The starting design is a 123-residue nanobody that sits against a mostly helical face of its target, a MoaB/Mog domain-containing protein from Thermoproteota. All structures and binding effects here are computed predictions, not experimental findings.

Target sequence: MARWGLVVTSDRVKADPSLDRITPALRRMLAENGHELAYAAVAGNDPVEILYRLAEALYKGAEVVLVTGGTGPSPRDVSADLAARLCDRVLPGVGEEFRRRSLEQGVANAVLSRAMACSFRDRLIVVSPGNPDAAKLMAELLLGVVDHALHQLRGHRHGER

Starting design: EVQLLESGGGEVQPGGSLRLSCAASGFTISENMMSWYRQAPGKQREWVSVIGPNGITMYAESVKGRFTISRDNAKNTLYLQMSSLRAEDTAVYYCVRWAVIYSIDPYKKNAYWGQGTLVTVKP

This is the structural model for those sequences.
Amino acid sequence: MARWGLVVTSDRVKADPSLDRITPALRRMLAENGHELAYAAVAGNDPVEILYRLAEALYKGAEVVLVTGGTGPSPRDVSADLAARLCDRVLPGVGEEFRRRSLEQGVANAVLSRAMACSFRDRLIVVSPGNPDAAKLMAELLLGVVDHALHQLRGHRHGER
Amino acid sequence: EVQLLESGGGEVQPGGSLRLSCAASGFTISENMMSWYRQAPGKQREWVSVIGPNGITMYAESVKGRFTISRDNAKNTLYLQMSSLRAEDTAVYYCVRWAVIYSIDPYKKNAYWGQGTLVTVKP
Repeated sequence: MARWGLVVTSDRVKADPSLDRITPALRRMLAENGHELAYAAVAGNDPVEILYRLAEALYKGAEVVLVTGGTGPSPRDVSADLAARLCDRVLPGVGEEFRRRSLEQGVANAVLSRAMACSFRDRLIVVSPGNPDAAKLMAELLLGVVDHALHQLRGHRHGER
Repeated sequence: EVQLLESGGGEVQPGGSLRLSCAASGFTISENMMSWYRQAPGKQREWVSVIGPNGITMYAESVKGRFTISRDNAKNTLYLQMSSLRAEDTAVYYCVRWAVIYSIDPYKKNAYWGQGTLVTVKP
């Protein structure tokens, strides 16, 4: 049972919240798996705004924060870089498995994705591509490992002597 | 009442230095995410630097290594030390506060902007 935060990065969704297909899908998926979407926000493609919403999610007690969007190779795709700046440790296997599953689903451009996950203290920060299918795939992947990962981070980071 | 008062702008030769200040009142600067933005004539506003409550700083690639964000908590003041200035750094520089996170509508804009201070780097 984990508390999740979601930061949707999209100038379009920021201007028109009715375009947000990710938040309702993630809330339903998490509830069906015994998890909770405890924080949700939309940020434009502004690095400071994205960082602000990510920090807000963590401050409000999210144990896993999913940032959607900003994983491509362009200079405007900053979300993975922002997350990496905060990280204690990058968890490369998450991004690798996300790309592998995306390729198996026929998403050839997955090789260009900088989707990733990392630890921040006893929390997880995860970045996926911004389309709803990619966000769902990343969330499905995380649901398989998140309880174990958070247990490790709590014991490893806070319980160690 | 929240107020942000920028100062320290002016004209400078290429390669020169300036220090911008932002005196804050109505809130505690060290409890907030604080940032600098700039807007050159005819351009969109762009992010320059940010400092979080935890002291972590980040910089736009175009200013990294030349600009330093810092704060003086006793004076409740944010700074931007600019060095190795170039013509492309000419802009109005804005101090921006991102509100303390409590009972905030996640779709509502929470950025509070100062009036700006002009920096001109001569050709």

Residues are numbered sequentially along each chain, not by an antibody scheme. The interface centres on target Val48, Leu51 and Tyr52. Binder Met33 covers all three, while binder Tyr37, Trp47, Val50 and Trp98 also gather around Val48. Binder Ala99 and Asn110 hydrogen-bond to target Tyr52. Farther out, binder Met58 reaches target Arg85, and CDR3 residues Pro106 and Tyr107 lie along the target strand from Ala40 to Val42. This design is the first lead.

## Design 1: position 102

The predicted binding result for tyrosine 102 to glutamate is a loss. In the starting design, this CDR3 tyrosine only grazes target Lys60. A carboxylate could in principle pair with that lysine, but the variant has no reliable modelled placement, and the contacts do not explain the loss.

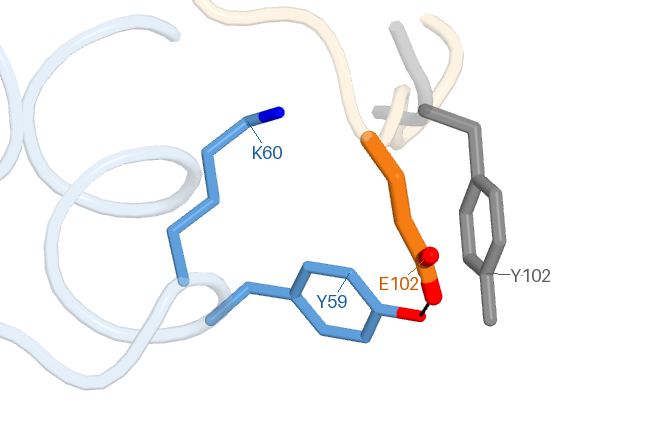
Tyrosine 102 to glutamate, with the old side chain in gray, the new one in orange, and target Tyr59 and Lys60 in blue. Here and below, any dashes link polar atoms that lie close in one sampled model; only those that persist from model to model count as bonds in the text.

## Design 2: positions 35 and 103

As for serine 35 to threonine with serine 103 to aspartate, the binder is predicted to hold the target more loosely. Ser35 in CDR1 brushes target Val48, and Ser103 in CDR3 makes no consistent contact. The variant's placement is uncertain, and the effects of the added methyl group and added charge cannot be separated.

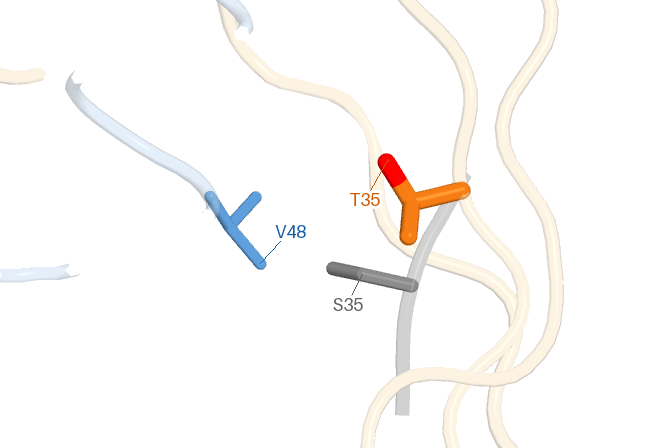
Serine 35 to threonine, beside target Val48.

## Design 3: position 105

With aspartate 105 changed to serine, binding is expected to be reduced. This CDR3 aspartate has no persistent partner on the target, yet the serine variant cannot be placed reliably. Direct contacts offer no explanation, and the starting design remains the current lead.

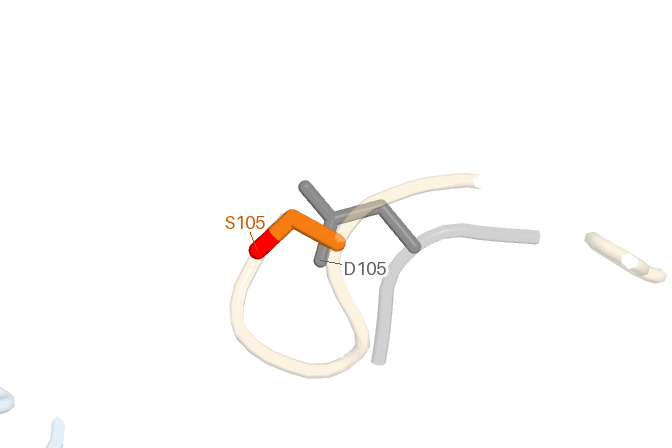
Aspartate 105 to serine, with no target residue near enough to draw.

## Design 4: positions 52 and 100

The variant combining glycine 52 to leucine and valine 100 to phenylalanine has far stronger predicted binding than the current lead. Neither original residue engages the target steadily. Binder Leu52 in CDR2 now rests on target Leu51, and Phe100 in CDR3 lies against target Tyr52, Ala55, Glu56 and Tyr59. Burying more of this helix under nonpolar side chains probably explains the gain, although neither change is tested alone. Both are carried forward.

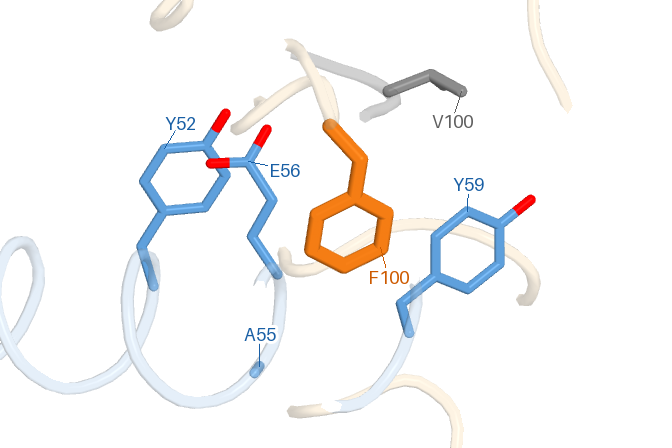
Valine 100 to phenylalanine, with target Tyr52, Ala55, Glu56 and Tyr59.

## Design 5: position 102

For tyrosine 102 to glutamate, now made on the new lead, the computed result is essentially no change in binding. The tyrosine's slight contact with target Lys60 disappears, and the glutamate finds no steady replacement. The contrast with Design 1 suggests that the effect depends on the surrounding sequence. The current lead stands.

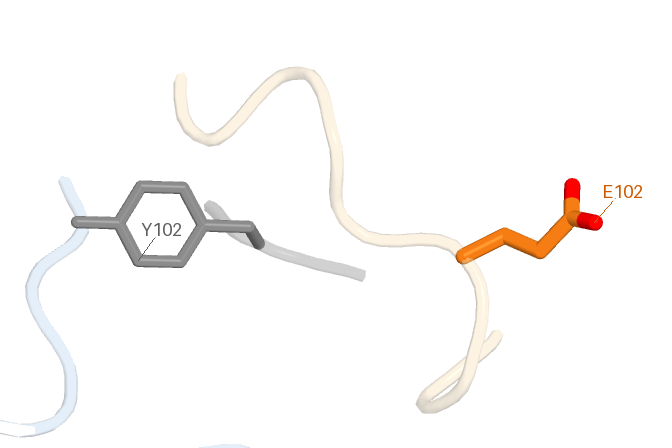
Tyrosine 102 to glutamate, with the old binder overlaid on the new pose and no target residue in drawing range.

## Design 6: positions 98 and 99

Given tryptophan 98 to asparagine and alanine 99 to leucine, the nanobody is predicted to bind far more loosely. In the lead's CDR3, Trp98 spans target Val48, Glu49 and Tyr52, and the Ala99 backbone hydrogen-bonds to that tyrosine. No dependable bound arrangement emerges for the variant. A small amide is unlikely to replace the broad indole ring, though the bulkier leucine may also interfere.

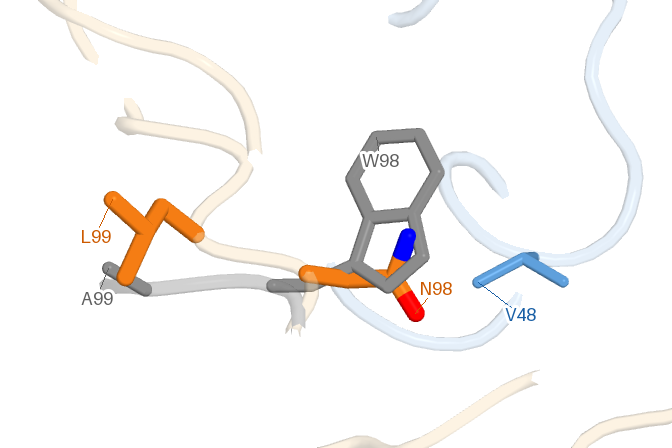
Tryptophan 98 to asparagine and alanine 99 to leucine near target Val48, with the old binder overlaid on the new pose.

## Design 7: position 58

With methionine 58 changed to tryptophan, modelled binding is reduced. This CDR2 methionine bridges target Leu51 and Arg85. Tryptophan keeps the arginine contact and adds target Asp81 and Leu82, but leaves Leu51. Reaching that central leucine with a flexible chain seems to matter more than covering extra surface at the edge.

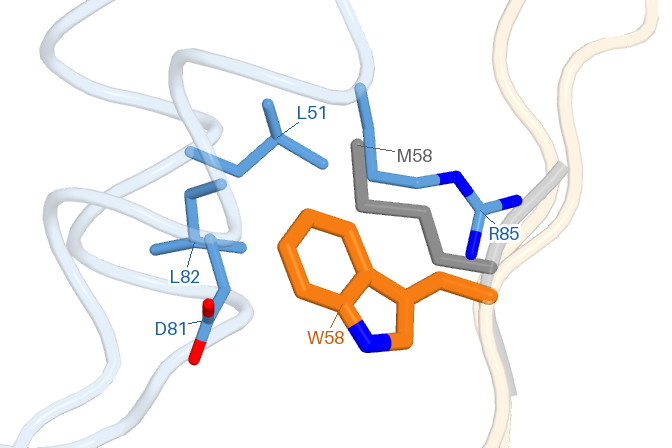
Methionine 58 to tryptophan, with target Leu51, Asp81, Leu82 and Arg85.

## Design 8: position 52

The leucine 52 to aspartate variant has far weaker predicted binding than the current lead. The binder's leucine meets target Leu51, whereas the aspartate variant has no trustworthy placement. A charged group beside this nonpolar patch would probably shed water without gaining a compensating partner.

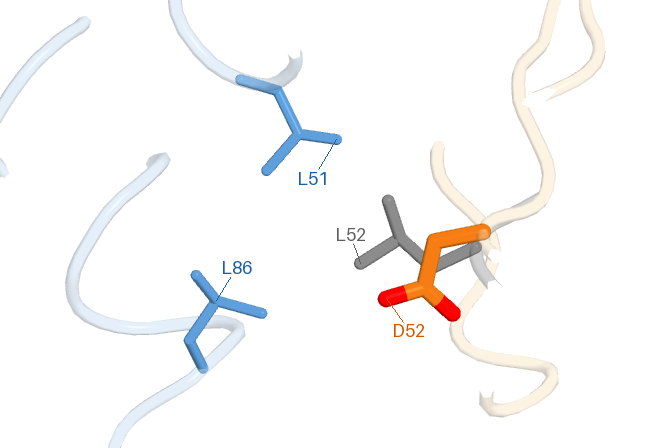
Leucine 52 to aspartate, with target Leu51 and Leu86.

## Design 9: positions 50 and 103

The prediction for valine 50 to leucine with serine 103 to tyrosine is a large loss of binding. Val50 in CDR2 fits against target Val48 and Leu51, while binder Ser103 has no regular contact. The new complex is too uncertain to interpret. Leucine may crowd the centre of the interface, but a contribution from the tyrosine cannot be excluded.

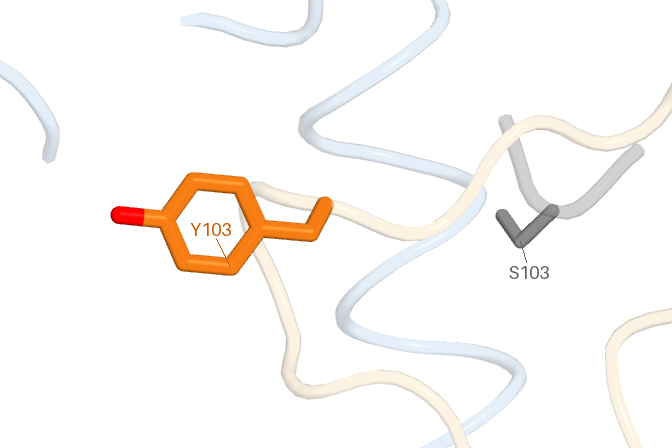
Serine 103 to tyrosine, with the old binder overlaid on the new pose and no target residue close enough to show.

## Design 10: positions 102 and 104

As for tyrosine 102 to glutamate with isoleucine 104 to proline, the binder is predicted to hold the target more tightly. Glu102 now forms a backbone-mediated hydrogen bond with target Lys60. Pro104 lightly touches the same lysine, where isoleucine had no steady contact. Because glutamate alone is neutral on this lead, the proline appears to make the difference, perhaps by restricting CDR3 to a suitable shape. Whether it needs the glutamate is untested. Both changes join the current lead.

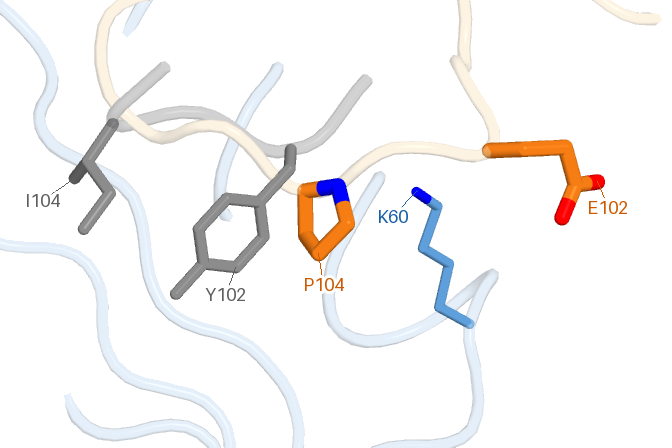
Isoleucine 104 to proline and tyrosine 102 to glutamate near target Lys60, with the old binder overlaid on the new pose.

## Design 11: positions 98 and 99

With tryptophan 98 to leucine and alanine 99 to tryptophan applied, binding is expected to be greatly reduced. The lead uses these positions to cover target Val48, Glu49 and Tyr52, and the variant cannot be positioned with confidence. Moving the indole one residue along apparently fails to reproduce that fit, although either change could be responsible.

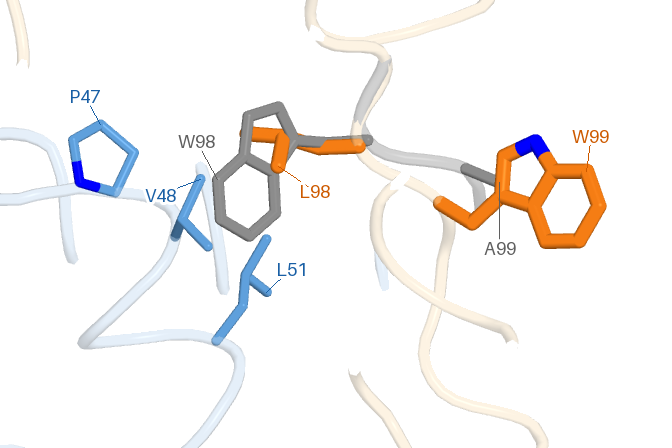
Tryptophan 98 to leucine and alanine 99 to tryptophan near target Pro47, Val48 and Leu51, with the old binder overlaid on the new pose.

## Design 12: positions 105 and 110

The variant with aspartate 105 to tryptophan and asparagine 110 to tryptophan has far weaker computed binding than the current lead. Position 105 loses its light touch on target Arg53. Trp110 lies against target Tyr52 and Arg53 but lacks the asparagine's hydrogen bond to the tyrosine. Elsewhere, binder Leu52, Pro106 and Tyr107 lose contact with target Leu51, Ala41 and Pro17, respectively, suggesting that the added bulk in CDR3 disturbs the wider fit.

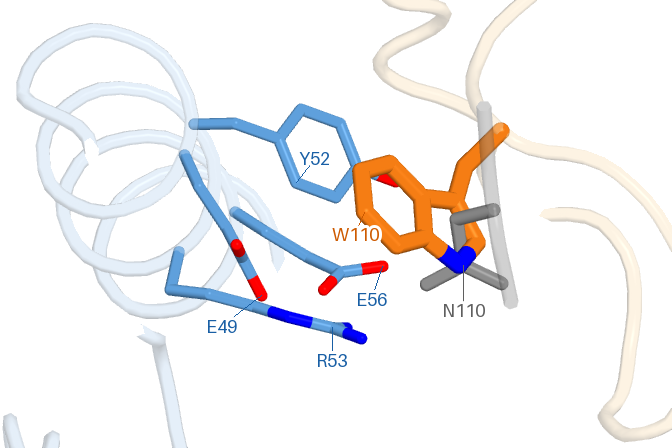
Asparagine 110 to tryptophan, with target Glu49, Tyr52, Arg53 and Glu56.

## Design 13: position 33

The predicted binding result for methionine 33 to leucine is a gain. This CDR1 residue keeps its contacts with target Leu51 and Tyr52 and gives up Val48. The contacts alone do not explain the improvement, but leucine is less flexible and may cost less to fix in place. Leu33 is carried forward.

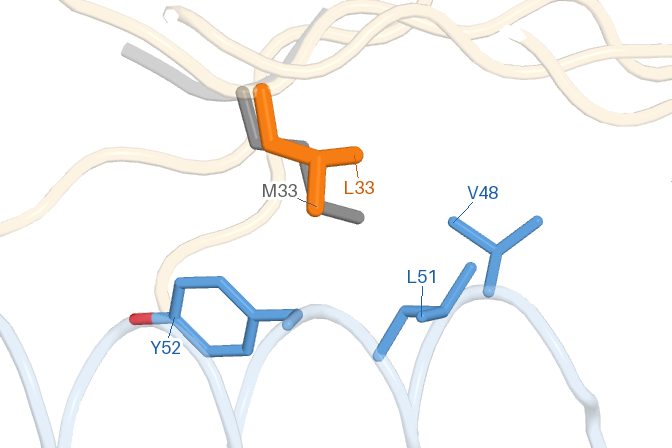
Methionine 33 to leucine, with target Val48, Leu51 and Tyr52.

## Design 14: position 33

Given leucine 33 to glutamine, the nanobody is predicted to bind far more loosely. Glutamine still meets target Leu51 and Tyr52, and adds hydrogen bonds to the target backbone at Val48 and Tyr52. Those bonds probably fail to repay the cost of burying a polar amide in nonpolar surroundings.

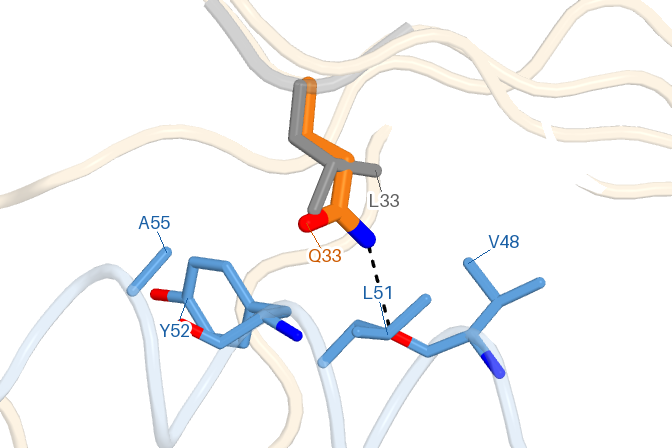
Leucine 33 to glutamine, with target Val48, Leu51, Tyr52 and Ala55.

## Design 15: position 50

With valine 50 changed to isoleucine, modelled binding is sharply reduced. Both side chains touch target Val48 and Leu51, so no lost partner accounts for the result. The site may lack room for even one more carbon, which would also fit the leucine variant in Design 9.

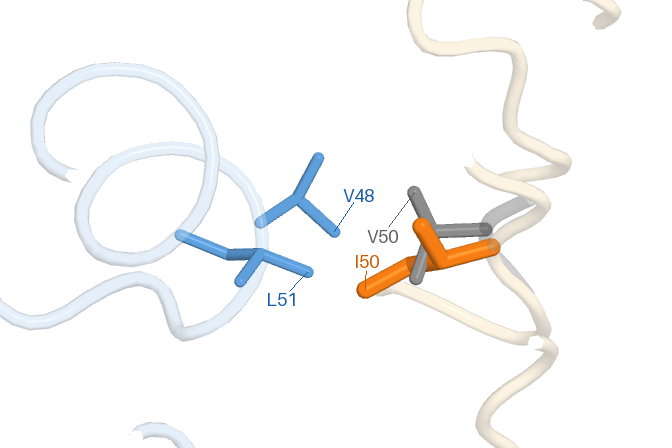
Valine 50 to isoleucine, with target Val48 and Leu51.

## Design 16: position 33

The leucine 33 to tryptophan variant has far weaker predicted binding than the current lead. Leucine nestles against target Leu51 and Tyr52, while tryptophan yields no reliable complex. The ring is probably too large, suggesting that size matters here as well as nonpolar character.

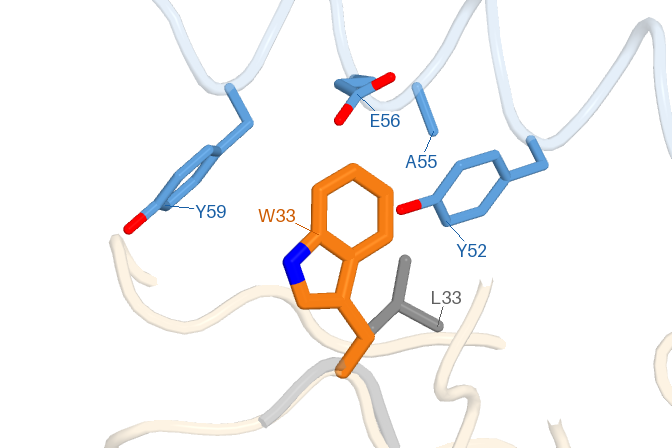
Leucine 33 to tryptophan near target Tyr52, Ala55, Glu56 and Tyr59, with the old binder overlaid on the new pose.

## Design 17: position 56

The prediction for isoleucine 56 to asparagine is a large loss of binding. Ile56 in CDR2 leans on target Leu86, whereas asparagine makes no lasting contact. The backbone hydrogen bond between binder Thr57 and target Arg85 also goes, as does the contact of binder Phe100 with target Tyr59. The nonpolar contact may therefore help seat the whole binder.

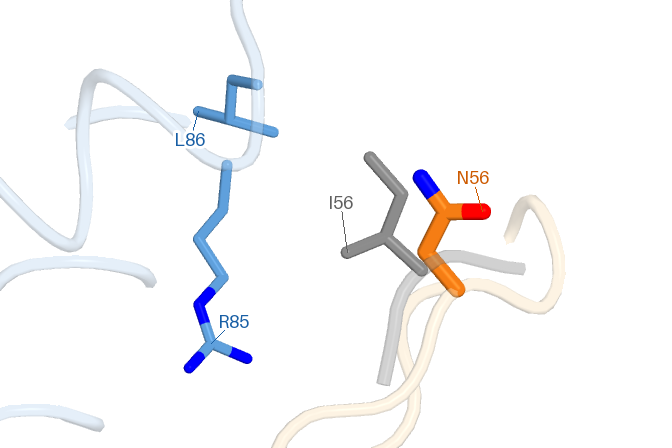
Isoleucine 56 to asparagine, with target Arg85 and Leu86.

## Design 18: position 109

As for lysine 109 to proline, the binder is predicted to hold the target more tightly. The CDR3 lysine has no steady partner, but proline settles against target Glu49 and Tyr52. Binder Asn110 trades its earlier hydrogen bond to that tyrosine for a backbone one. Binder Pro106 leaves target Ala41, and binder Lys108 loses its backbone bond to target Arg53. New packing and a stiffer loop plausibly outweigh these losses, and the change is kept.

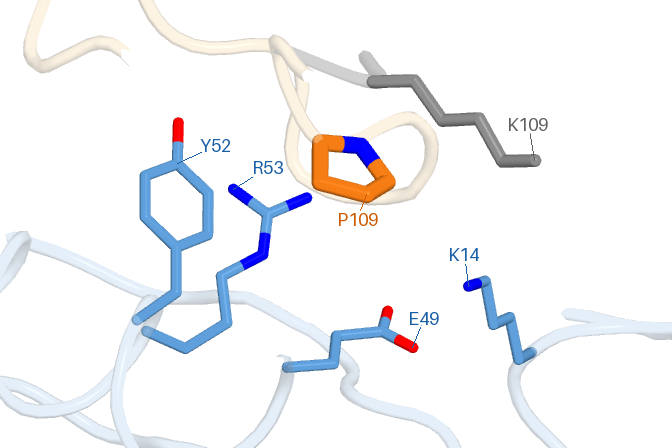
Lysine 109 to proline, with target Lys14, Glu49, Tyr52 and Arg53.

## The final design and the target's preferences

Design 18 ranks best overall, with a confidently modelled interface and far stronger predicted binding than the start. It differs from the start by Leu33, Leu52, Phe100, Glu102, Pro104 and Pro109.

Final design: EVQLLESGGGEVQPGGSLRLSCAASGFTISENLMSWYRQAPGKQREWVSVILPNGITMYAESVKGRFTISRDNAKNTLYLQMSSLRAEDTAVYYCVRWAFIESPDPYKPNAYWGQGTLVTVKP

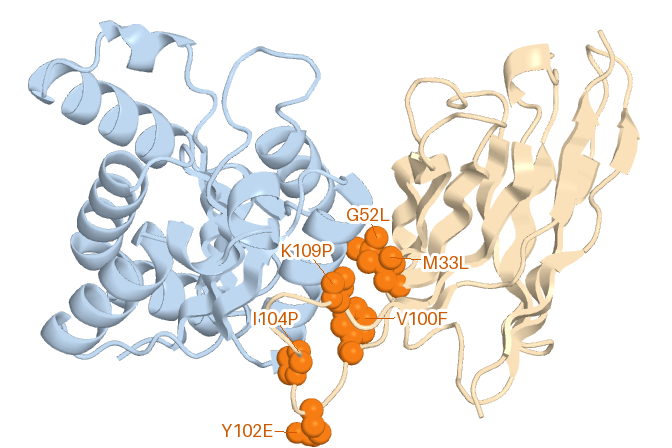
The final complex, with the target in pale blue, the binder in pale orange, and side chains that differ from the start as orange spheres.

The predictions favor a closely fitted nonpolar surface over target Val48, Leu51 and Tyr52. On the binder, that means leucine at 33, valine at 50, methionine at 58, and the Trp98–Ala99 pair, which is only varied together. Framework Tyr37 and Trp47 complete this centre but are never varied.

Around it, the models favor binder Ile56 against target Leu86 and binder Phe100 along the helix from target Tyr52 to Tyr59. Phe100 enters together with binder Leu52, which is preferred to aspartate although it is not among the final design's steady contacts. In CDR3, Pro109 and Pro104 (alongside Glu102) suit a loop that makes backbone-mediated hydrogen bonds with target Val42, Tyr52, Arg53 and Lys60.

The predictions argue against polar or charged replacements at binder positions 33, 52 and 56, extra bulk at 33, 50 and 58, and paired tryptophans at 105 and 110. Added contacts or hydrogen bonds appear to help only when the central nonpolar fit is preserved.